Fitting a minibinder to a halobacterial HIT family hydrolase

This site on a HIT family hydrolase from Halobacteria posed a mixed chemical problem. Much of it consisted of loops, where aromatic and aliphatic side chains lay among charged groups and exposed backbone. A binder had to cover the greasy parts without stranding the polar ones, since removing water from a polar group is costly unless another partner takes its place.

Target sequence: MEQVFAPWRIEWIRRDDKNPDIDDCVFCELPERERDEDRENLLVARSEHAFVMLNNYPYNPGHVMVIPRAHTGEYGDLGDEQLLDHARLKQRTFDALEAAIEPDGFNAGLNLGDGAGGSIDDHLHTHVVPRWEGDTNFMPVLSDTTVIVEALEETYDHLHEAFAAQEGATVPDDGAVRFD

Starting binder, 64 residues: SVKEEMERLLALAKEELGDQDYEQLSAYQDRDGQVFVSFYLYDESRFVLYFLEDDELYKIEFGF

All structures and binding effects here were predicted by computation, and none was measured in an experiment.

In the starting model, the binder's first strand paired with the target's backbone around M139 and T146 to I148. Its middle strands lay against target Y57 and Y59, and its tail reached target N107 to N111 and H127. A script chose the replacements, and each candidate was made from and compared with the incumbent, the best design up to that point.

The first candidate, K59→R, left predicted affinity essentially unchanged. In the binder's fourth strand, lysine had rested against target M1 and Q3 and shared a backbone hydrogen bond with target V4. Arginine only grazed target V4 and F5, while the binder shifted and its F62 gained a backbone hydrogen bond to target Y59. Losses and gains may have cancelled, and the starting design stayed.

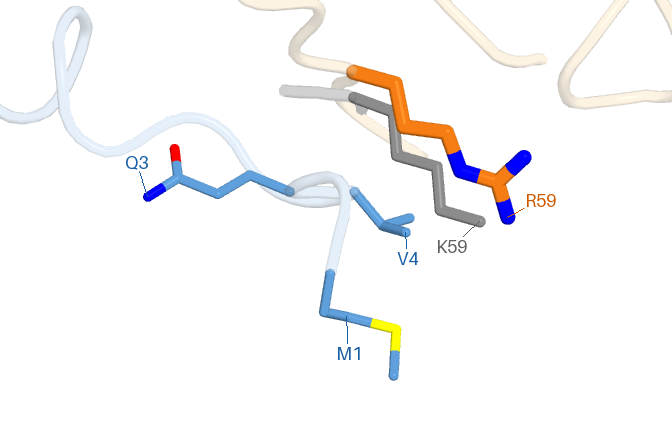
Binder K59→R beside target M1, Q3 and V4, with the old side chain gray, the new one orange and target residues blue. In every panel, a dashed line is a polar contact in that particular model; the text follows the consensus of the predictions, so the two can differ.

With Q34→E/Y50→H, predicted affinity decreased sharply. Neither binder position, in the second and third strands respectively, had kept steady contact with the target, yet the candidate could not be placed reliably. Lost contacts therefore offered no explanation. The added charge or the smaller, more polar ring might have disturbed the binder's own sheet, but their effects could not be separated.

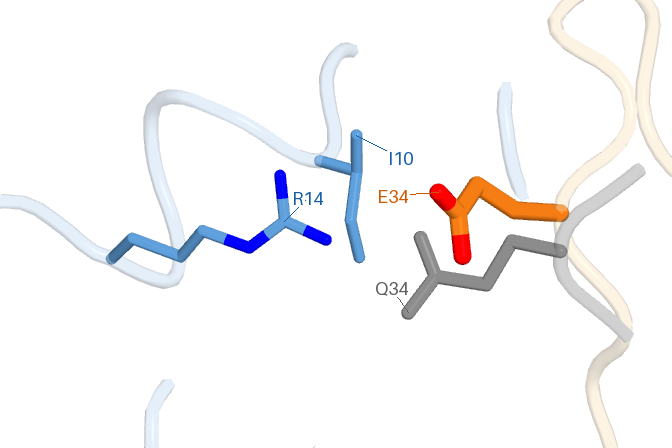
Binder Q34→E, overlaid on the earlier design's pose, with target I10 and R14.

L49→W caused a large decrease in predicted affinity. Leucine in the binder's third strand had nestled against target Y57 and Y59, whereas tryptophan yielded no dependable binding arrangement. A rigid double ring was probably too bulky for the space beside those tyrosines.

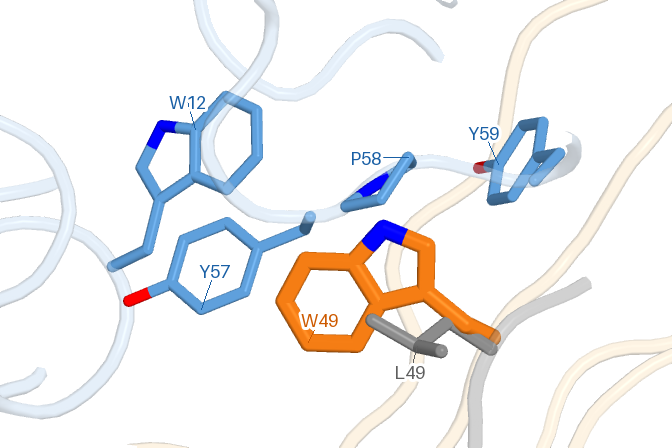
Binder L49→W with target W12, Y57, P58 and Y59.

Predicted affinity decreased with L49→H/E53→D. Histidine still touched target Y59 and hydrogen-bonded to the backbone of target P58, but lacked leucine's contact with target Y57. Further along the third strand, the shorter aspartate lost the salt bridge that glutamate had made with target R14. The binder also moved, and its Y28 lost a hydrogen bond to the P58 backbone. Either replacement could have been responsible, and neither was kept.

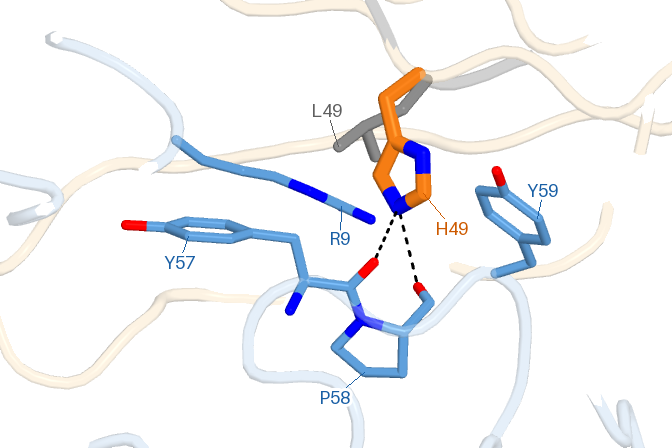
Binder L49→H with target R9, Y57, P58 and Y59.

E61→D increased predicted affinity. Glutamate in the binder's fourth strand had hydrogen-bonded to target Q3, while aspartate merely brushed target Y59. The neighboring binder F62 gave up target N111 packing, but gained contact with target N55 and H63 and a backbone hydrogen bond to target Y59. Binder F64 left target G109. The benefit may have come from this reseating of the tail, and the candidate became the incumbent.

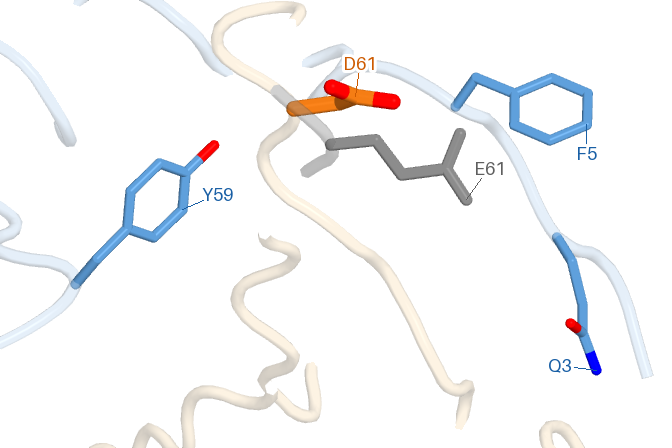
Binder E61→D with target Q3, F5 and Y59.

D32→E made no appreciable difference to predicted affinity. This binder loop residue had no lasting target contact in either form, so lengthening the side chain while keeping its charge had little to act on. The incumbent stayed.

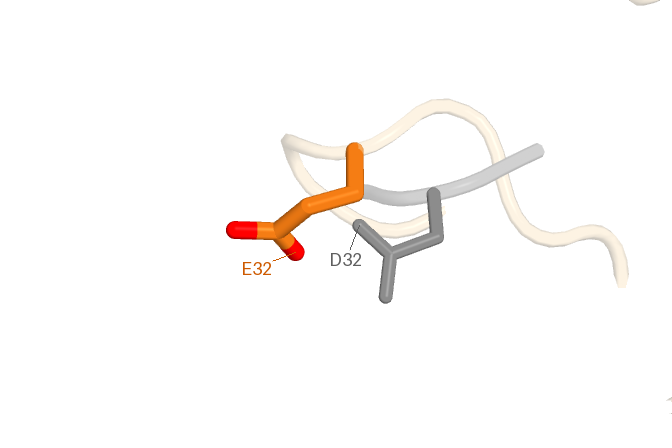
Binder D32→E, with no target residue near enough to be drawn.

For I60→D, predicted affinity held about level. Isoleucine in the binder's fourth strand had leaned on target P7, and aspartate instead hydrogen-bonded to target Y59. As the binder shifted, its Y40 met target R131, and its F62 exchanged target N55, H63 and the Y59 backbone bond for target G109 and L110. It looked like an even trade and was not adopted.

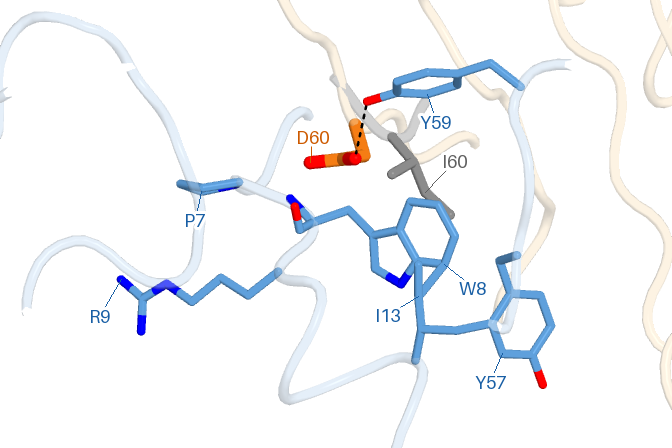
Binder I60→D with target P7, W8, R9, I13, Y57 and Y59.

The pair E53→R/F64→Y decreased predicted affinity. Binder E53 had no steady partner in this incumbent, and arginine only skimmed target I10. At the binder's tip, phenylalanine had touched target H127 and V129; tyrosine kept H127 but swapped V129 for target N107 and A108. A hydroxyl might have been awkward in that spot, or the charge reversal unfavorable near target R14, but neither was tested alone.

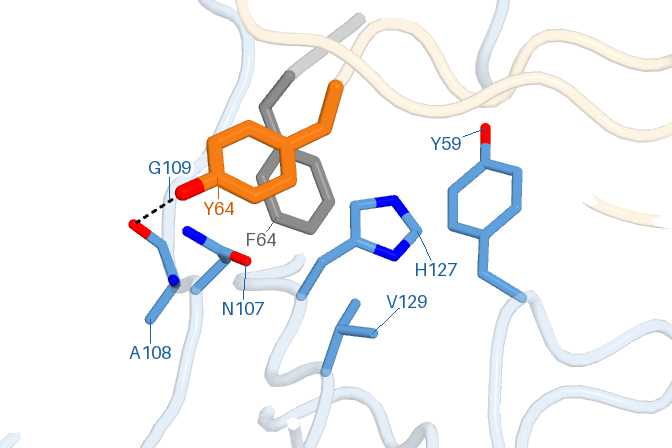
Binder F64→Y with target Y59, N107, A108, G109, H127 and V129.

Predicted affinity increased with I60→D/F62→L. Aspartate made only glancing contact with target P7, I10 and Y59. In the binder's tail, leucine retained phenylalanine's contacts with target Y59, H63 and H127 and its backbone bond to target N111, but lost target N55 and the Y59 backbone bond. The binder shifted, with its F64 moving from target V129 to G109 and its L49 leaving target Y57. Since I60→D alone had been neutral, the smaller leucine probably fitted better, though it may have needed the aspartate. Both entered the incumbent.

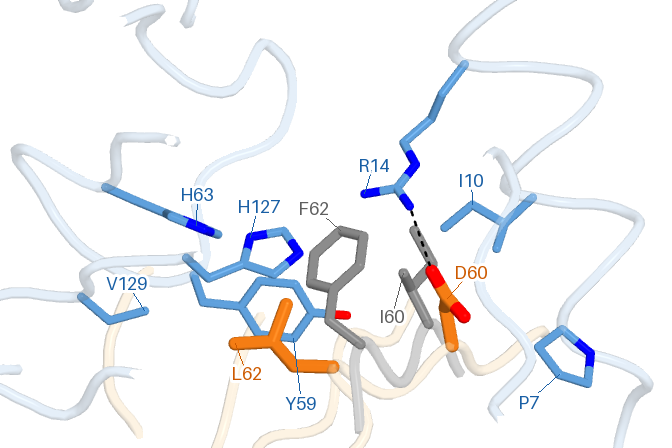
Binder F62→L and I60→D with target P7, I10, R14, Y59, H63, H127 and V129.

Reversing a charge with E23→K decreased predicted affinity. Glutamate in the binder's first strand had formed a salt bridge with target R131, despite lying near the similarly charged target D135. Lysine hydrogen-bonded to the backbone of target W132 and G134 instead. Those bonds apparently could not make up for losing the ion pair, so glutamate stayed.

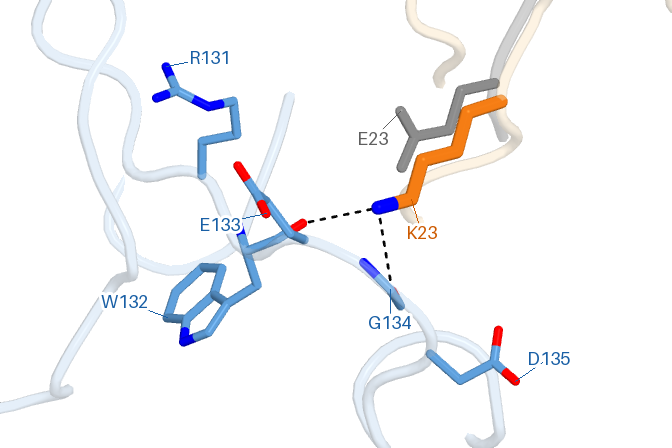
Binder E23→K with target R131, W132, E133, G134 and D135.

K3→W/K59→V also brought a decrease in predicted affinity. Position 3, in the binder's first helix, had no persistent target contact as lysine or tryptophan. Binder K59 had lightly touched target Q3, V4, F5 and P7, and valine lost even that. Such small contact changes did not explain the result or show which replacement mattered.

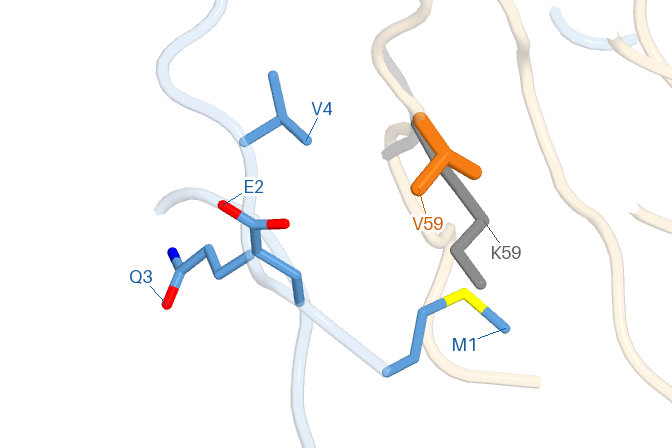
Binder K59→V with target M1, E2, Q3 and V4.

After D61→N, predicted affinity was much the same. Both side chains only brushed target Y59, although binder L62 lost its contact with target H63 and its backbone bond to target N111. Together with the earlier shortening from glutamate, this suggested that length mattered more than charge at binder position 61. Aspartate was retained.

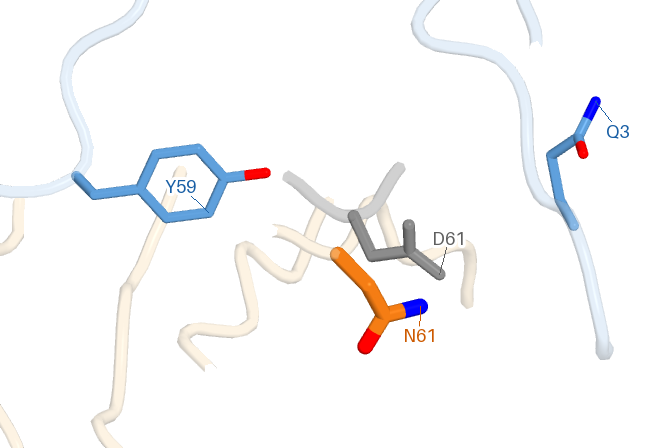
Binder D61→N with target Q3 and Y59.

S26→I produced an increase in predicted affinity. Serine in the binder's first strand had hydrogen-bonded to target N60, whereas isoleucine settled against target P61. Branched side chains suit strands, and covering a proline ring with hydrocarbon plausibly gave more than a hydrogen bond that water could also supply. This became the incumbent.

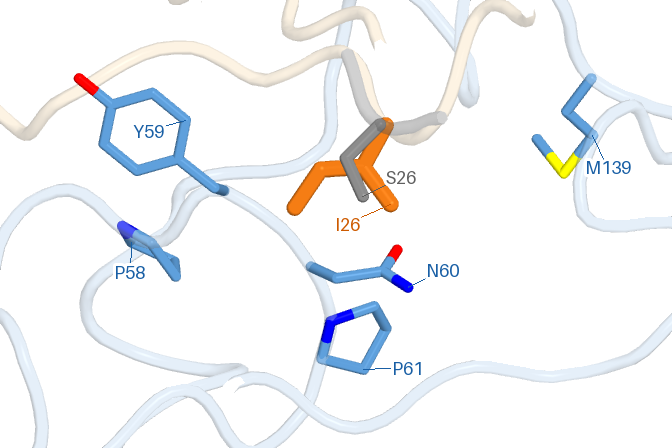
Binder S26→I with target P58, Y59, N60, P61 and M139.

Y58→K had no clear effect on predicted affinity. The tyrosine, in the binder's fourth strand, had rested on target A6, and lysine found no regular partner. That small contact seemed dispensable, but the candidate offered no gain and was not kept.

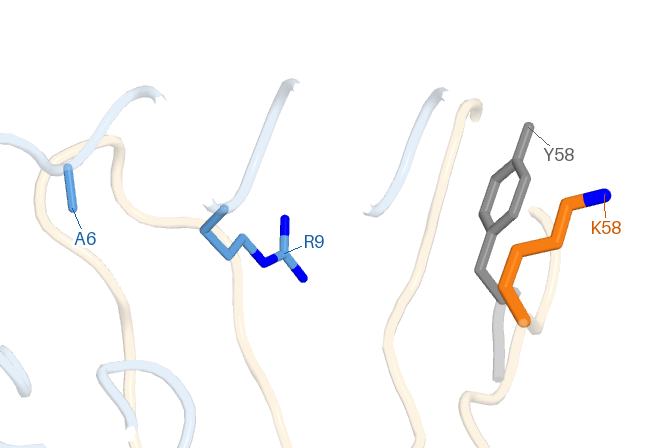
Binder Y58→K with target A6 and R9.

Predicted affinity was likewise steady with K3→E. Lysine in the binder's first helix had made no stable contact, while glutamate touched target T145 as the binder shifted. The new contact apparently added little, and the incumbent stood.

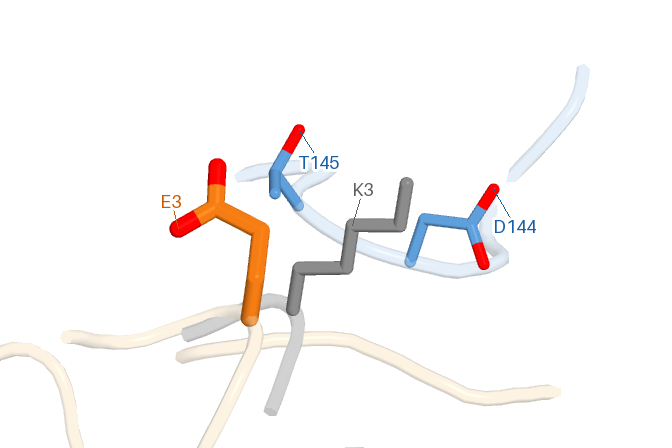
Binder K3→E with target D144 and T145.

Enlarging a ring with Y42→W left predicted affinity about where it was. From this binder loop, both residues just grazed target R131, and binder Q29 picked up contact with target T146. An aromatic ring can stack favorably on arginine, but neither seemed to engage it closely enough. Tyrosine stayed.

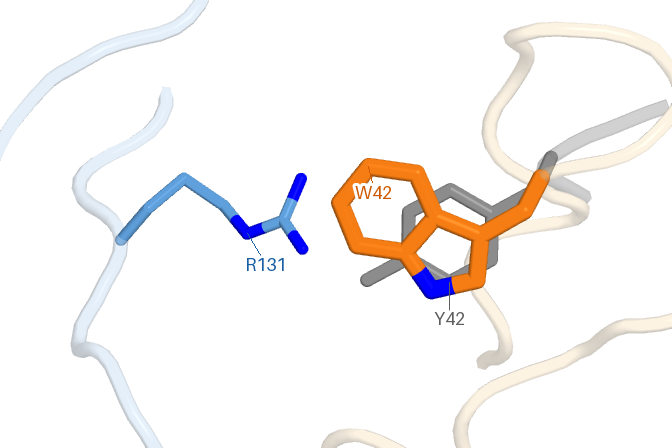
Binder Y42→W with target R131.

Y28→F decreased predicted affinity by a large margin. Tyrosine in the binder's first strand had fitted against target Y57, P58 and I148 and hydrogen-bonded to the P58 backbone. Phenylalanine kept those ring contacts but lost the bond, and the binder shifted. With only a hydroxyl removed, the likely explanation was that this bond fixed the binder's position and satisfied a sheltered backbone group.

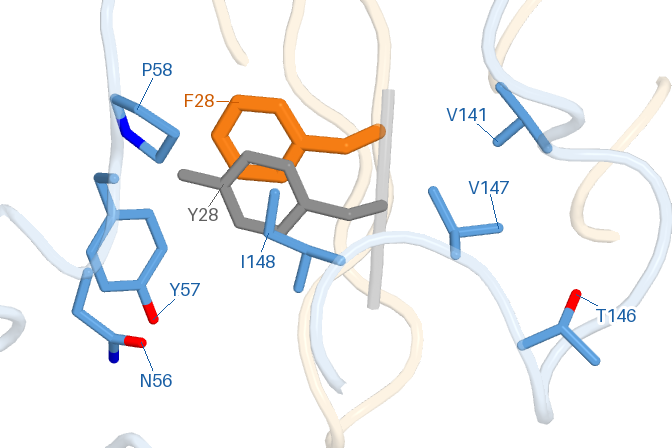
Binder Y28→F with target N56, Y57, P58, V141, T146, V147 and I148.

With Y28→L, predicted affinity again decreased steeply. Leucine touched target P58 and I148 but lost both target Y57 and the hydrogen bond. The binder moved, and its Q29 lost contact with target V147 and its backbone pairing with target I148. Nonpolar bulk alone did not seem able to stand in for tyrosine.

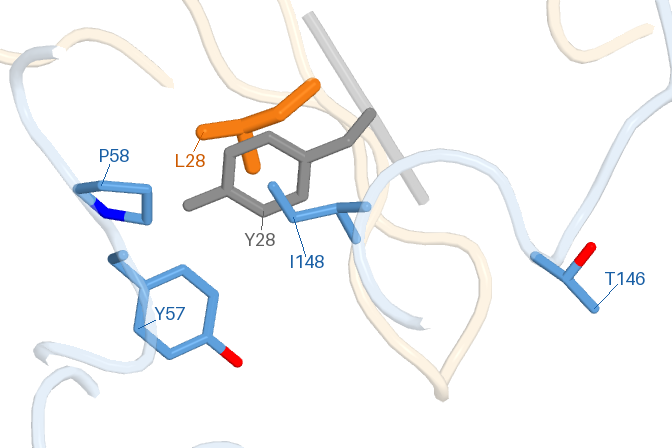
Binder Y28→L with target Y57, P58, T146 and I148.

The best design overall carried S26→I/I60→D/E61→D/F62→L. Its predicted affinity showed a large increase over the start, and its interface was modelled with confidence.

Final binder: SVKEEMERLLALAKEELGDQDYEQLIAYQDRDGQVFVSFYLYDESRFVLYFLEDDELYKDDLGF

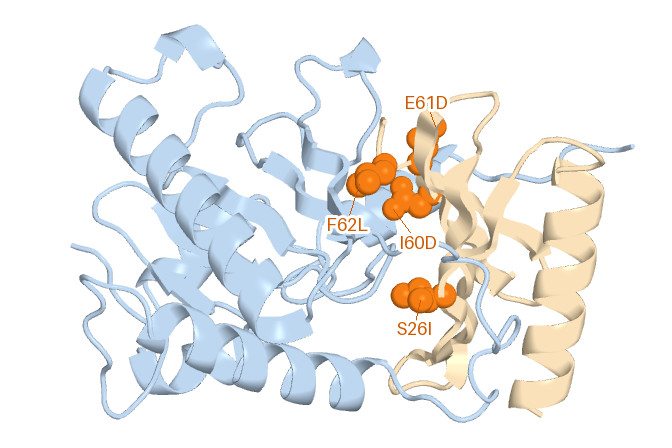
The final complex, with the target pale blue, the binder pale orange and side chains differing from the start shown as orange spheres.

Taken together, the predictions favored a binder anchored on the target loop from Y57 to P61. They most clearly favored tyrosine at binder position 28, its ring against target Y57, P58 and I148 and its hydroxyl bonded to the P58 backbone. Around it, they favored isoleucine at 26 against target P61, leucine at 49 against target Y59, and glutamate at 23 paired with target R131. The modelled interface also included binder Q29 pairing with the backbone of target T146 and I148, and binder F36, S38 and F47 around target Y57 and Y59, although these positions were never varied.

Toward the binder's tail, the predictions favored a short polar residue at 61 and leucine at 62, alongside aspartate at 60, to sit against target Y59, H63 and H127. Phenylalanine remained at 64, over target N107 to G109. Binder positions 32, 42 and 58 tolerated the replacements tried, as did 3 and 59 when changed singly. The predictions disfavored losing the hydroxyl at 28, putting tryptophan at 49 or putting lysine at 23, and the paired change at 34 and 50 showed that positions without steady target contacts were not automatically safe to alter.